A binder for this site on the flagellar protein FliJ from Sphingomonadales has to cover greasy, mostly helical surface while accommodating the charged side chains and exposed loop backbone beside it. Polar groups pay a price for leaving water, so each one that is buried needs a partner.

Target sequence: MASQGELAEAQAATGKAQARLVEQEREIATKEGEVASLLAADALDFAGWRIALAVLGDLSTIGEIVTAETRDCERQEAERREQWRQEYAREEQATALLRKISRRMAEKRDDAAMLEVTSLHPRSDRSEA

Starting binder, a 63-residue minibinder: MSEDKDVSPEEIEEKREELMELMKKLEEAPEEEKKELAEEIAPKDFQLNKQIAREGYKRAAEQ

Backbone model:
Amino acid sequence: MASQGELAEAQAATGKAQARLVEQEREIATKEGEVASLLAADALDFAGWRIALAVLGDLSTIGEIVTAETRDCERQEAERREQWRQEYAREEQATALLRKISRRMAEKRDDAAMLEVTSLHPRSDRSEA
Amino acid sequence: MSEDKDVSPEEIEEKREELMELMKKLEEAPEEEKKELAEEIAPKDFQLNKQIAREGYKRAAEQ
Repeated sequence: MASQGELAEAQAATGKAQARLVEQEREIATKEGEVASLLAADALDFAGWRIALAVLGDLSTIGEIVTAETRDCERQEAERREQWRQEYAREEQATALLRKISRRMAEKRDDAAMLEVTSLHPRSDRSEA
Repeated sequence: MSEDKDVSPEEIEEKREELMELMKKLEEAPEEEKKELAEEIAPKDFQLNKQIAREGYKRAAEQ
């Protein structure tokens, strides 16, 4: 239960980080195109170029941070998935053991009940008839 | 790919100084030279910002 909740939280964090990364990459591509357009013009609009370059620099910085955070989320998710898998396997082994024990107890109960029935109706005389 | 590799703090400082020199040249350059300088500055500025952010994140993770 607890490790399943931790895995779900890690999966949600990874998804949010990945979505943020996609959006950040889109914004970078857009601004890169603006810088390229400014540089392709016959006369450079210096004020426009400086603003676009400053914005692209800010986006580049954010992009590196978001990328690193996304990789951290992915690593944590993998760790939680392994923990969940190990916990699940231990619980299945314990359940299988309990079923085996319960089966043996039921078999002993049935054996005892059969012995009582046999003692009320002596079997050895009838089986040889 | 090579421009995305981690660089040493010493290399970052060298690149920062180079970029500052290029910006000074751009401000002082005659109009016919400004476009060529801007074309050199833009990709270098972009890559330097990535390297600075990457170094900053790395140092924070070590704490």

Every structure and effect described here is computed, not measured.

The site runs from a target loop, A41 to L44, past the aromatic F46 and W49, along a helical face bearing L53, G57, T61 and E64. The binder meets it mainly with its second helix. All changes are to the binder, and each variant is made from and compared with the parent, meaning the best design so far.

Binder N49 packs against target G57. Does N49Q, which lengthens the side chain by one carbon, leave the predicted affinity intact?

Prediction: No, affinity drops, and the parent stays. The variant has no reliable pose from which to read contacts. A glycine lets a neighboring helix come close, so the longer amide may fit less well there.

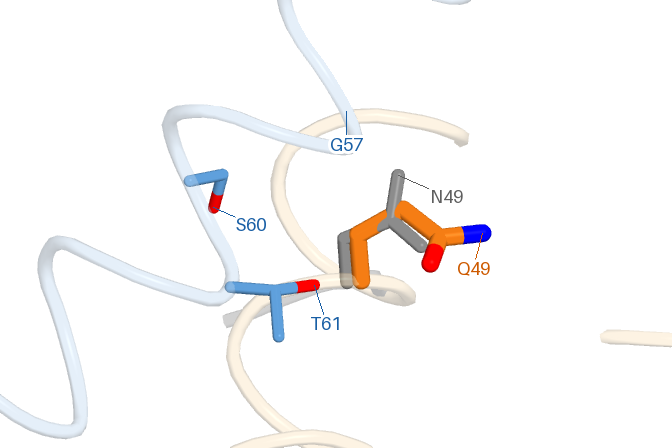
N49Q near target G57, S60 and T61, with the old side chain in gray, the new one in orange and target residues in blue. These views use one predicted model apiece and draw its polar contacts as dashes; a bond that most other predictions lack is treated as absent in the text.

Binder M20, in the first helix, has no steady contact with the target, while N49 rests on target G57. Should M20E with N49Q be considered a predicted gain-of-binding variant?

Prediction: No, binding is neutral, and neither change is kept. Since N49Q alone loses ground, M20E may be compensating, but the pose is too uncertain to show how.

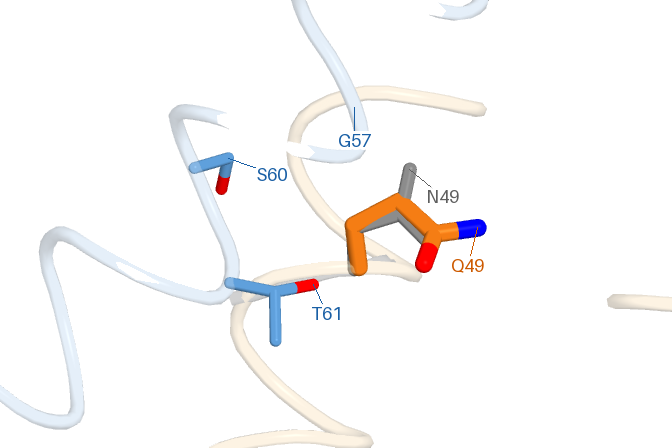
N49Q beside target G57, S60 and T61.

Binder A53 packs on target T61 and E64, one turn beyond the contact between binder N49 and target G57. Is the binder expected to be worse than the parent after N49Q and A53S together?

Prediction: Yes, it binds worse and is set aside, with no dependable placement on the target. N49Q is already unfavorable alone, so this says little about the serine.

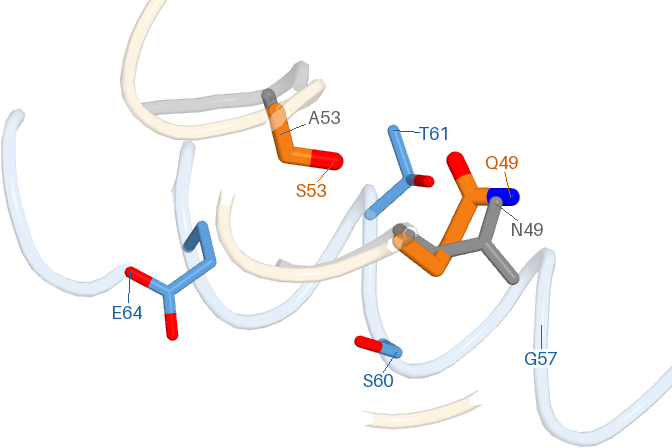
N49Q and A53S laid onto the parent's pose, with target G57, S60, T61 and E64.

Binder D45 lies against target L53. Does D45Y, trading a small acid for an aromatic ring, make the modelled binder less effective?

Prediction: Yes, it is less effective, and the aspartate stays. Tyrosine might seem a natural partner for leucine, but no clear pose emerges. The position may depend on something about aspartate that the ring cannot supply.

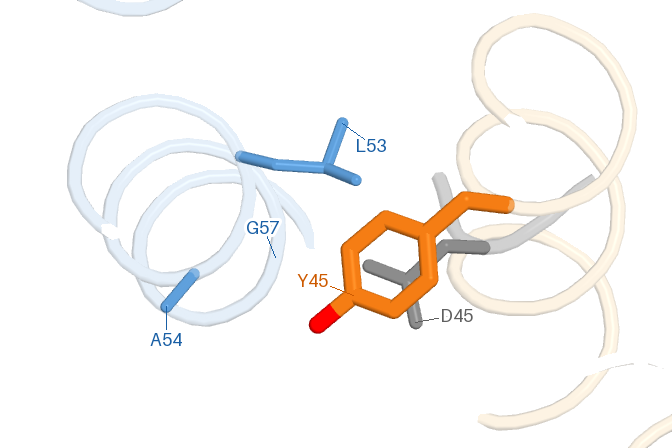
D45Y with target L53, A54 and G57.

Binder E31 only grazes target F46, and binder N49 sits on target G57. Does combining E31R with N49Y strengthen predicted binding?

Prediction: No, binding gets weaker, and both changes are dropped. The complex is poorly defined, and the charge reversal cannot be separated from the added ring. Crowding at position 49 would be consistent with the result for N49Q.

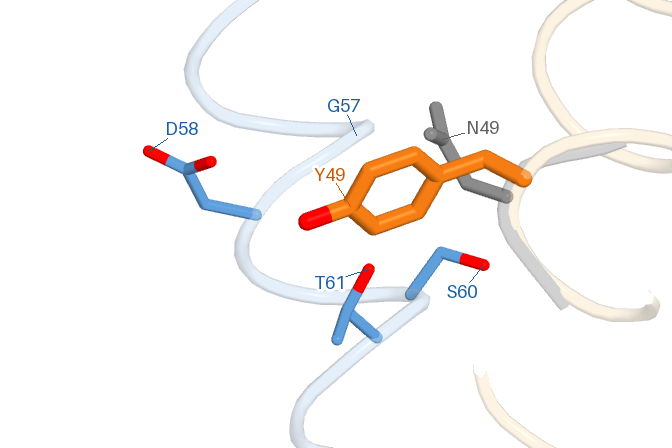
N49Y laid onto the parent's pose, near target G57, D58, S60 and T61.

D45A strips the carboxylate from the binder residue that touches target L53. Does it leave the computed affinity intact?

Prediction: No, affinity drops, so the parent is retained. The variant's contacts are uncertain. With both a larger and a smaller uncharged residue faring worse, aspartate's shape or charge appears to matter, though its contact with a leucine does not explain why.

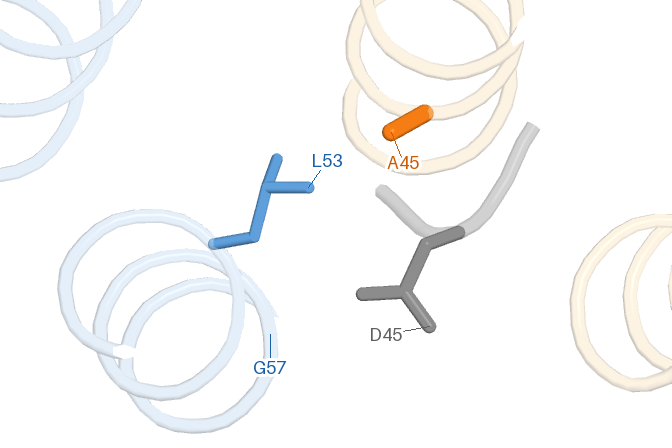
D45A facing target L53 and G57.

E31L puts a hydrophobic side chain where the binder's glutamate brushes target F46. Should it be considered a gain-of-binding change in the model?

Prediction: No, it loses binding and is not kept. Leucine finds no well-defined position against the aromatic ring, and the glutamate's faint contact is too little to account for the loss.

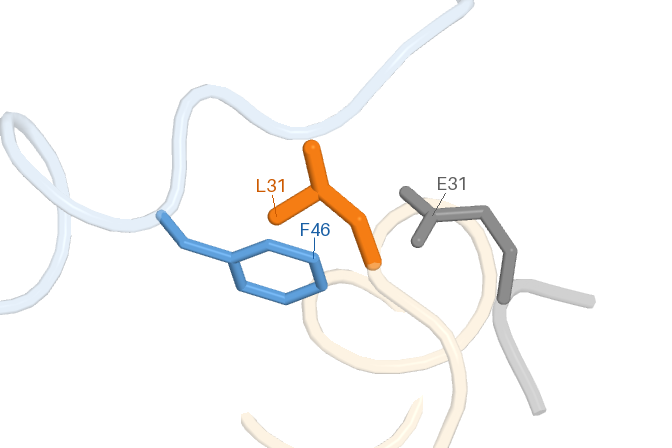
E31L laid onto the parent's pose, beside target F46.

Binder I41 packs against target W49. Is the binder predicted to be worse than the parent after I41V, which removes one methyl group?

Prediction: No, it binds about the same, and the parent keeps its isoleucine. Valine is also branched and hydrophobic, which may be enough here, although the pose is too doubtful to confirm that it reaches the tryptophan.

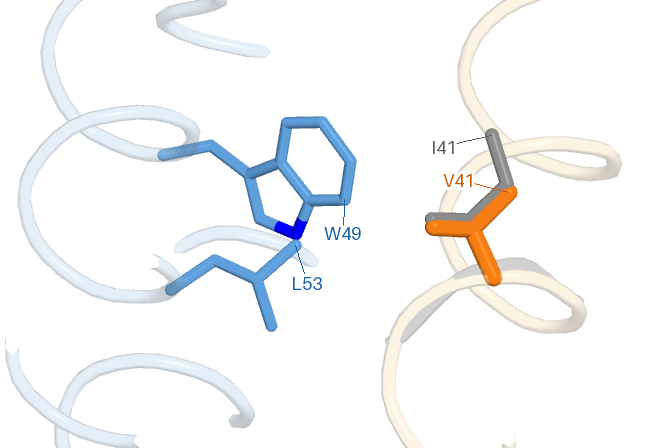
I41V next to target W49 and L53.

Binder A42 makes glancing contact with target V35, L39, W49 and L53. Does A42G, which removes its methyl group, render the binder less effective in the model?

Prediction: No, it is more effective, and this variant becomes the parent. G42 only skims target L53, while farther along binder Y57 picks up packing on target E69. Glycine usually costs helix stability, but here the extra room or flexibility may let the helix settle better against the target.

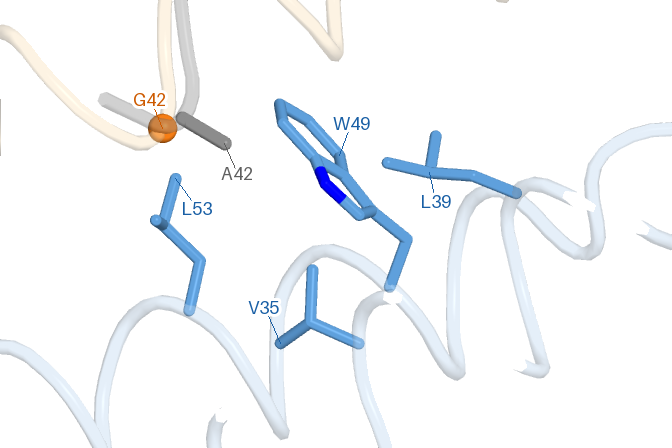
A42G among target V35, L39, W49 and L53.

In the new parent, binder A38 packs on target W49, and binder R54 both packs on target E64 and forms a salt bridge with it. Does A38Y together with R54K strengthen modelled binding?

Prediction: No, binding gets much weaker, and the pair is rejected. No trustworthy pose remains. Tyrosine could crowd the tryptophan, and lysine could pair less well with the glutamate, but neither change is tested alone.

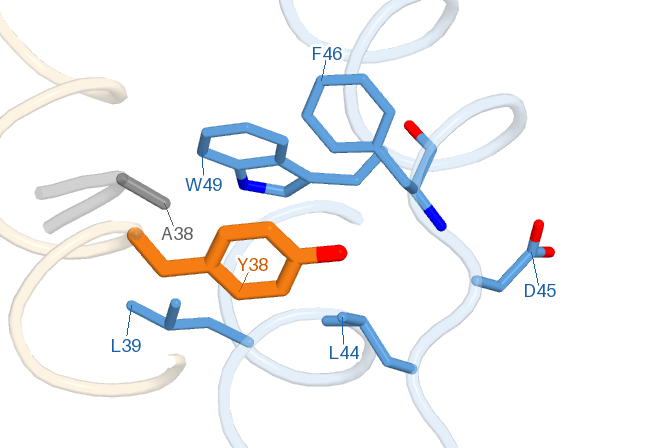
A38Y with target L39, L44, D45, F46 and W49.

With G42 in place, binder E31 forms a hydrogen bond to the backbone of target L44. Does E31L leave the predicted affinity intact in this setting?

Prediction: No, affinity drops sharply, and E31 stays. The model cannot place the variant with confidence. Leucine has no way to accept a hydrogen bond from the loop, which may be why the change costs more here than in the starting design.

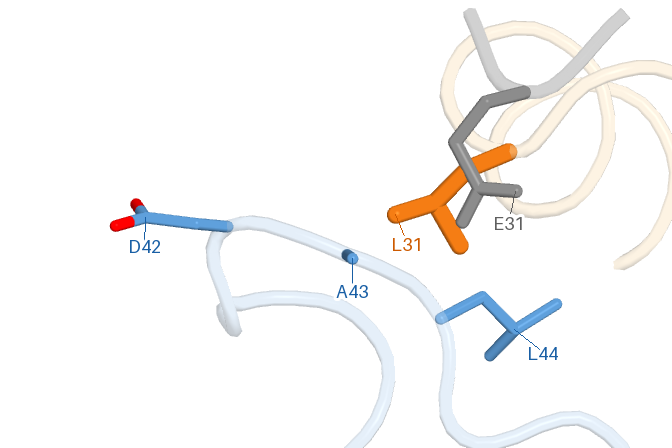
E31L laid onto the parent's pose, near target D42, A43 and L44.

Binder D45 still packs on target L53. Should D45E, which keeps the charge and adds one carbon, be considered a predicted gain-of-binding change?

Prediction: No, it loses a great deal of binding and is discarded, with its pose unresolved. Negative charge alone is evidently not enough. Taken with tyrosine and alanine, this suggests that the position favors aspartate's particular short, polar shape.

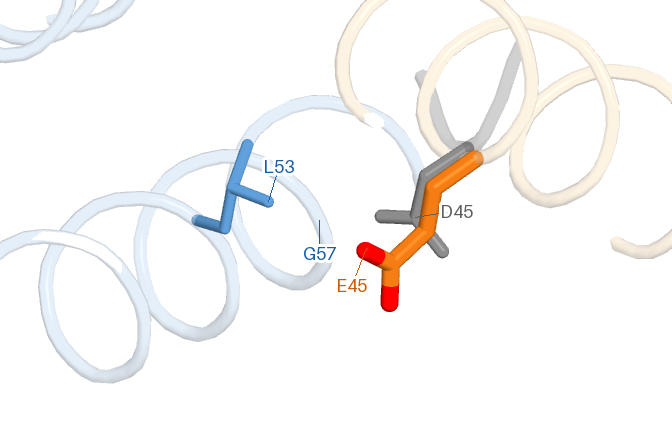
D45E beside target L53 and G57.

The methyl group of binder A53 rests on target T61 and E64. Is the binder expected to be worse than the parent after A53H?

Prediction: Yes, it binds far worse, and the parent is unchanged. There is no firm pose to inspect, but an imidazole ring is probably too bulky for a spot where the helices approach so closely.

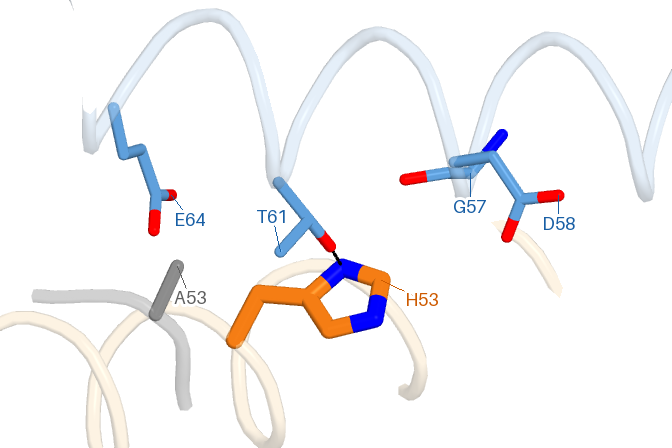
A53H with target G57, D58, T61 and E64.

Binder L26 packs on target F46 and W49. Binder K35 donates hydrogen bonds to the backbone of target L39, A41 and D42, and packs on target A43. Do L26Q and K35F together make the modelled binder less effective?

Prediction: Yes, much less effective, and neither is carried forward. The variant has no convincing docked position. Glutamine brings a polar group to an aromatic patch, while phenylalanine cannot donate hydrogen bonds to the loop. Either or both could be responsible.

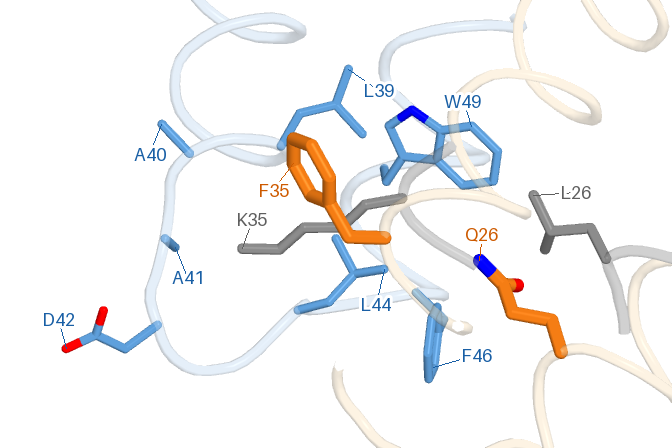
K35F and L26Q with target L39, A41, D42, F46 and W49.

Binder K15, in the first helix, makes no lasting contact with the target. Does K15R, exchanging one positive side chain for another, strengthen computed binding?

Prediction: Yes, it strengthens binding, and the variant becomes the parent, carrying both G42 and R15. The arginine makes no steady target contact either, so the interface offers no explanation.

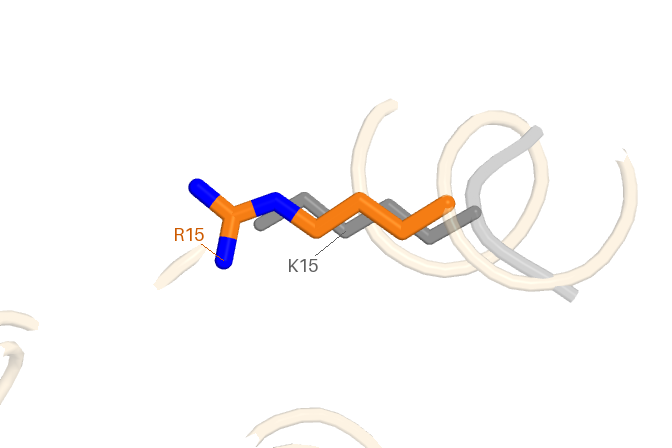
K15R, with no target residue close enough to be drawn.

A53P places a proline in the binder's second helix, where alanine packs on target T61 and E64. Does it leave the predicted affinity intact?

Prediction: No, affinity falls steeply, and the change is dropped. The pose becomes unreliable. Proline lacks the backbone NH that a helix needs, so it probably distorts the segment that lies along the target.

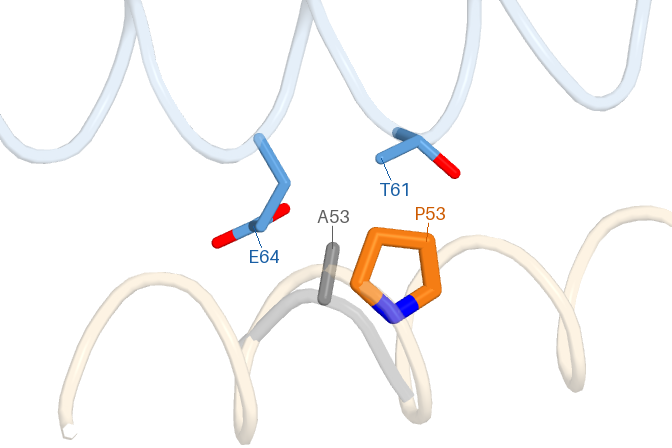
A53P laid onto the parent's pose, near target T61 and E64.

Binder M20 still has no steady target partner, and binder A53 still touches target T61 and E64. Should M20E with A53S be considered a gain-of-binding variant in the model?

Prediction: Yes, it gains substantially and becomes the parent. Binder E20 forms a salt bridge with target R50, while binder S53 packs on target T61 and hydrogen bonds to target D58. Binder M23 gains packing on target F46 and R50, and binder F46 on target G57. In exchange, binder E27 loses its salt bridge with target R50, and binder K35 and E39 lose their contacts with target L39.

Both new side chains find polar partners, and the interface seems to shift around them, but the credit cannot be divided. Their earlier appearances were both alongside N49Q, which may have masked a benefit.

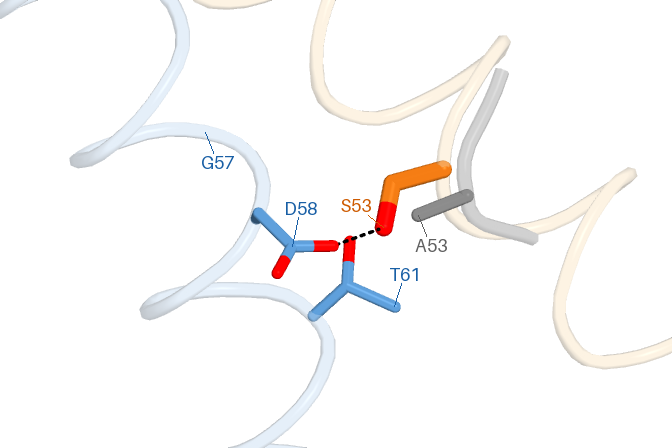
A53S with target G57, D58 and T61, the earlier binder laid onto the variant's pose.

Binder K50 packs on target G57 and S60, hydrogen bonds through its backbone to target T61, and forms a salt bridge with target E64. Is the binder predicted to be worse than the parent after K50T?

Prediction: Yes, it binds worse, so K50 stays. T50 keeps only the packing on target G57. A short, neutral side chain cannot replace lysine's reach or charge, and the lost contacts probably account for the decline.

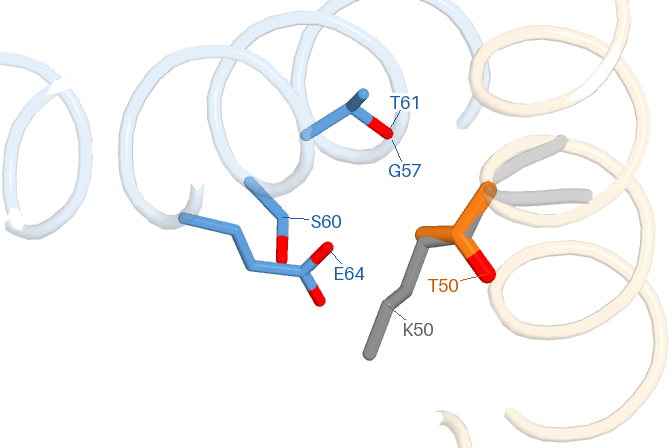
K50T near target G57, S60, T61 and E64.

The best design overall carries K15R, M20E, A42G and A53S. It is predicted to bind far better than the starting design, with a confidently modelled interface.

Final sequence: MSEDKDVSPEEIEERREELEELMKKLEEAPEEEKKELAEEIGPKDFQLNKQISREGYKRAAEQ

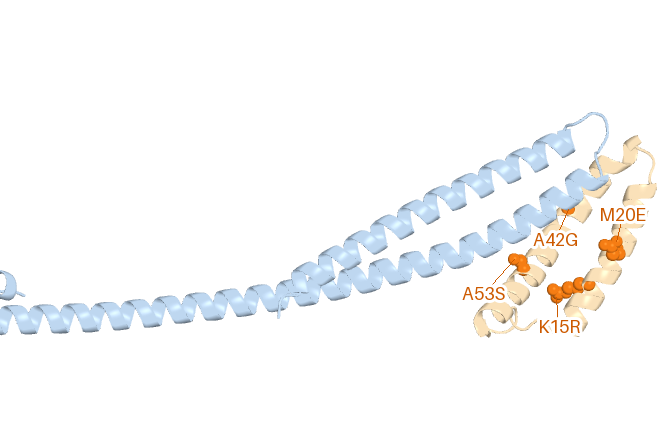
The final complex, with the target in pale blue, the binder in pale orange and side chains that differ from the start as orange spheres.

The predictions favor a binder that covers the target's aromatic F46 and W49 with hydrophobic side chains, here M23, L26 and the small A38. At the neighboring loop they favor hydrogen-bonding groups, with binder E31 reaching the backbone of target L44 and binder K35 that of target A41 and D42.

Along the target helix from L53 to T61, they favor compact residues: glycine at binder position 42, aspartate at 45, asparagine at 49 and serine at 53. Binder F46 and Y57 add aromatic packing, the first on target L56, G57 and S60 and the second on target T61, I62 and I65. Charged target residues are met by complementary partners, R50 by binder E20, D58 by the hydroxyl of binder S53, and E64 by binder K50 and R54. The support for E20 and S53 comes from the two as a pair, and the benefit of R15 is unexplained.

The predictions weigh against replacing D45, even with glutamate, against enlarging N49, and against histidine or proline at binder position 53. They also disfavor swapping the loop-binding polar residues for hydrophobic ones, most clearly at E31, and trading K50 for a short, neutral residue that cannot pair with target E64.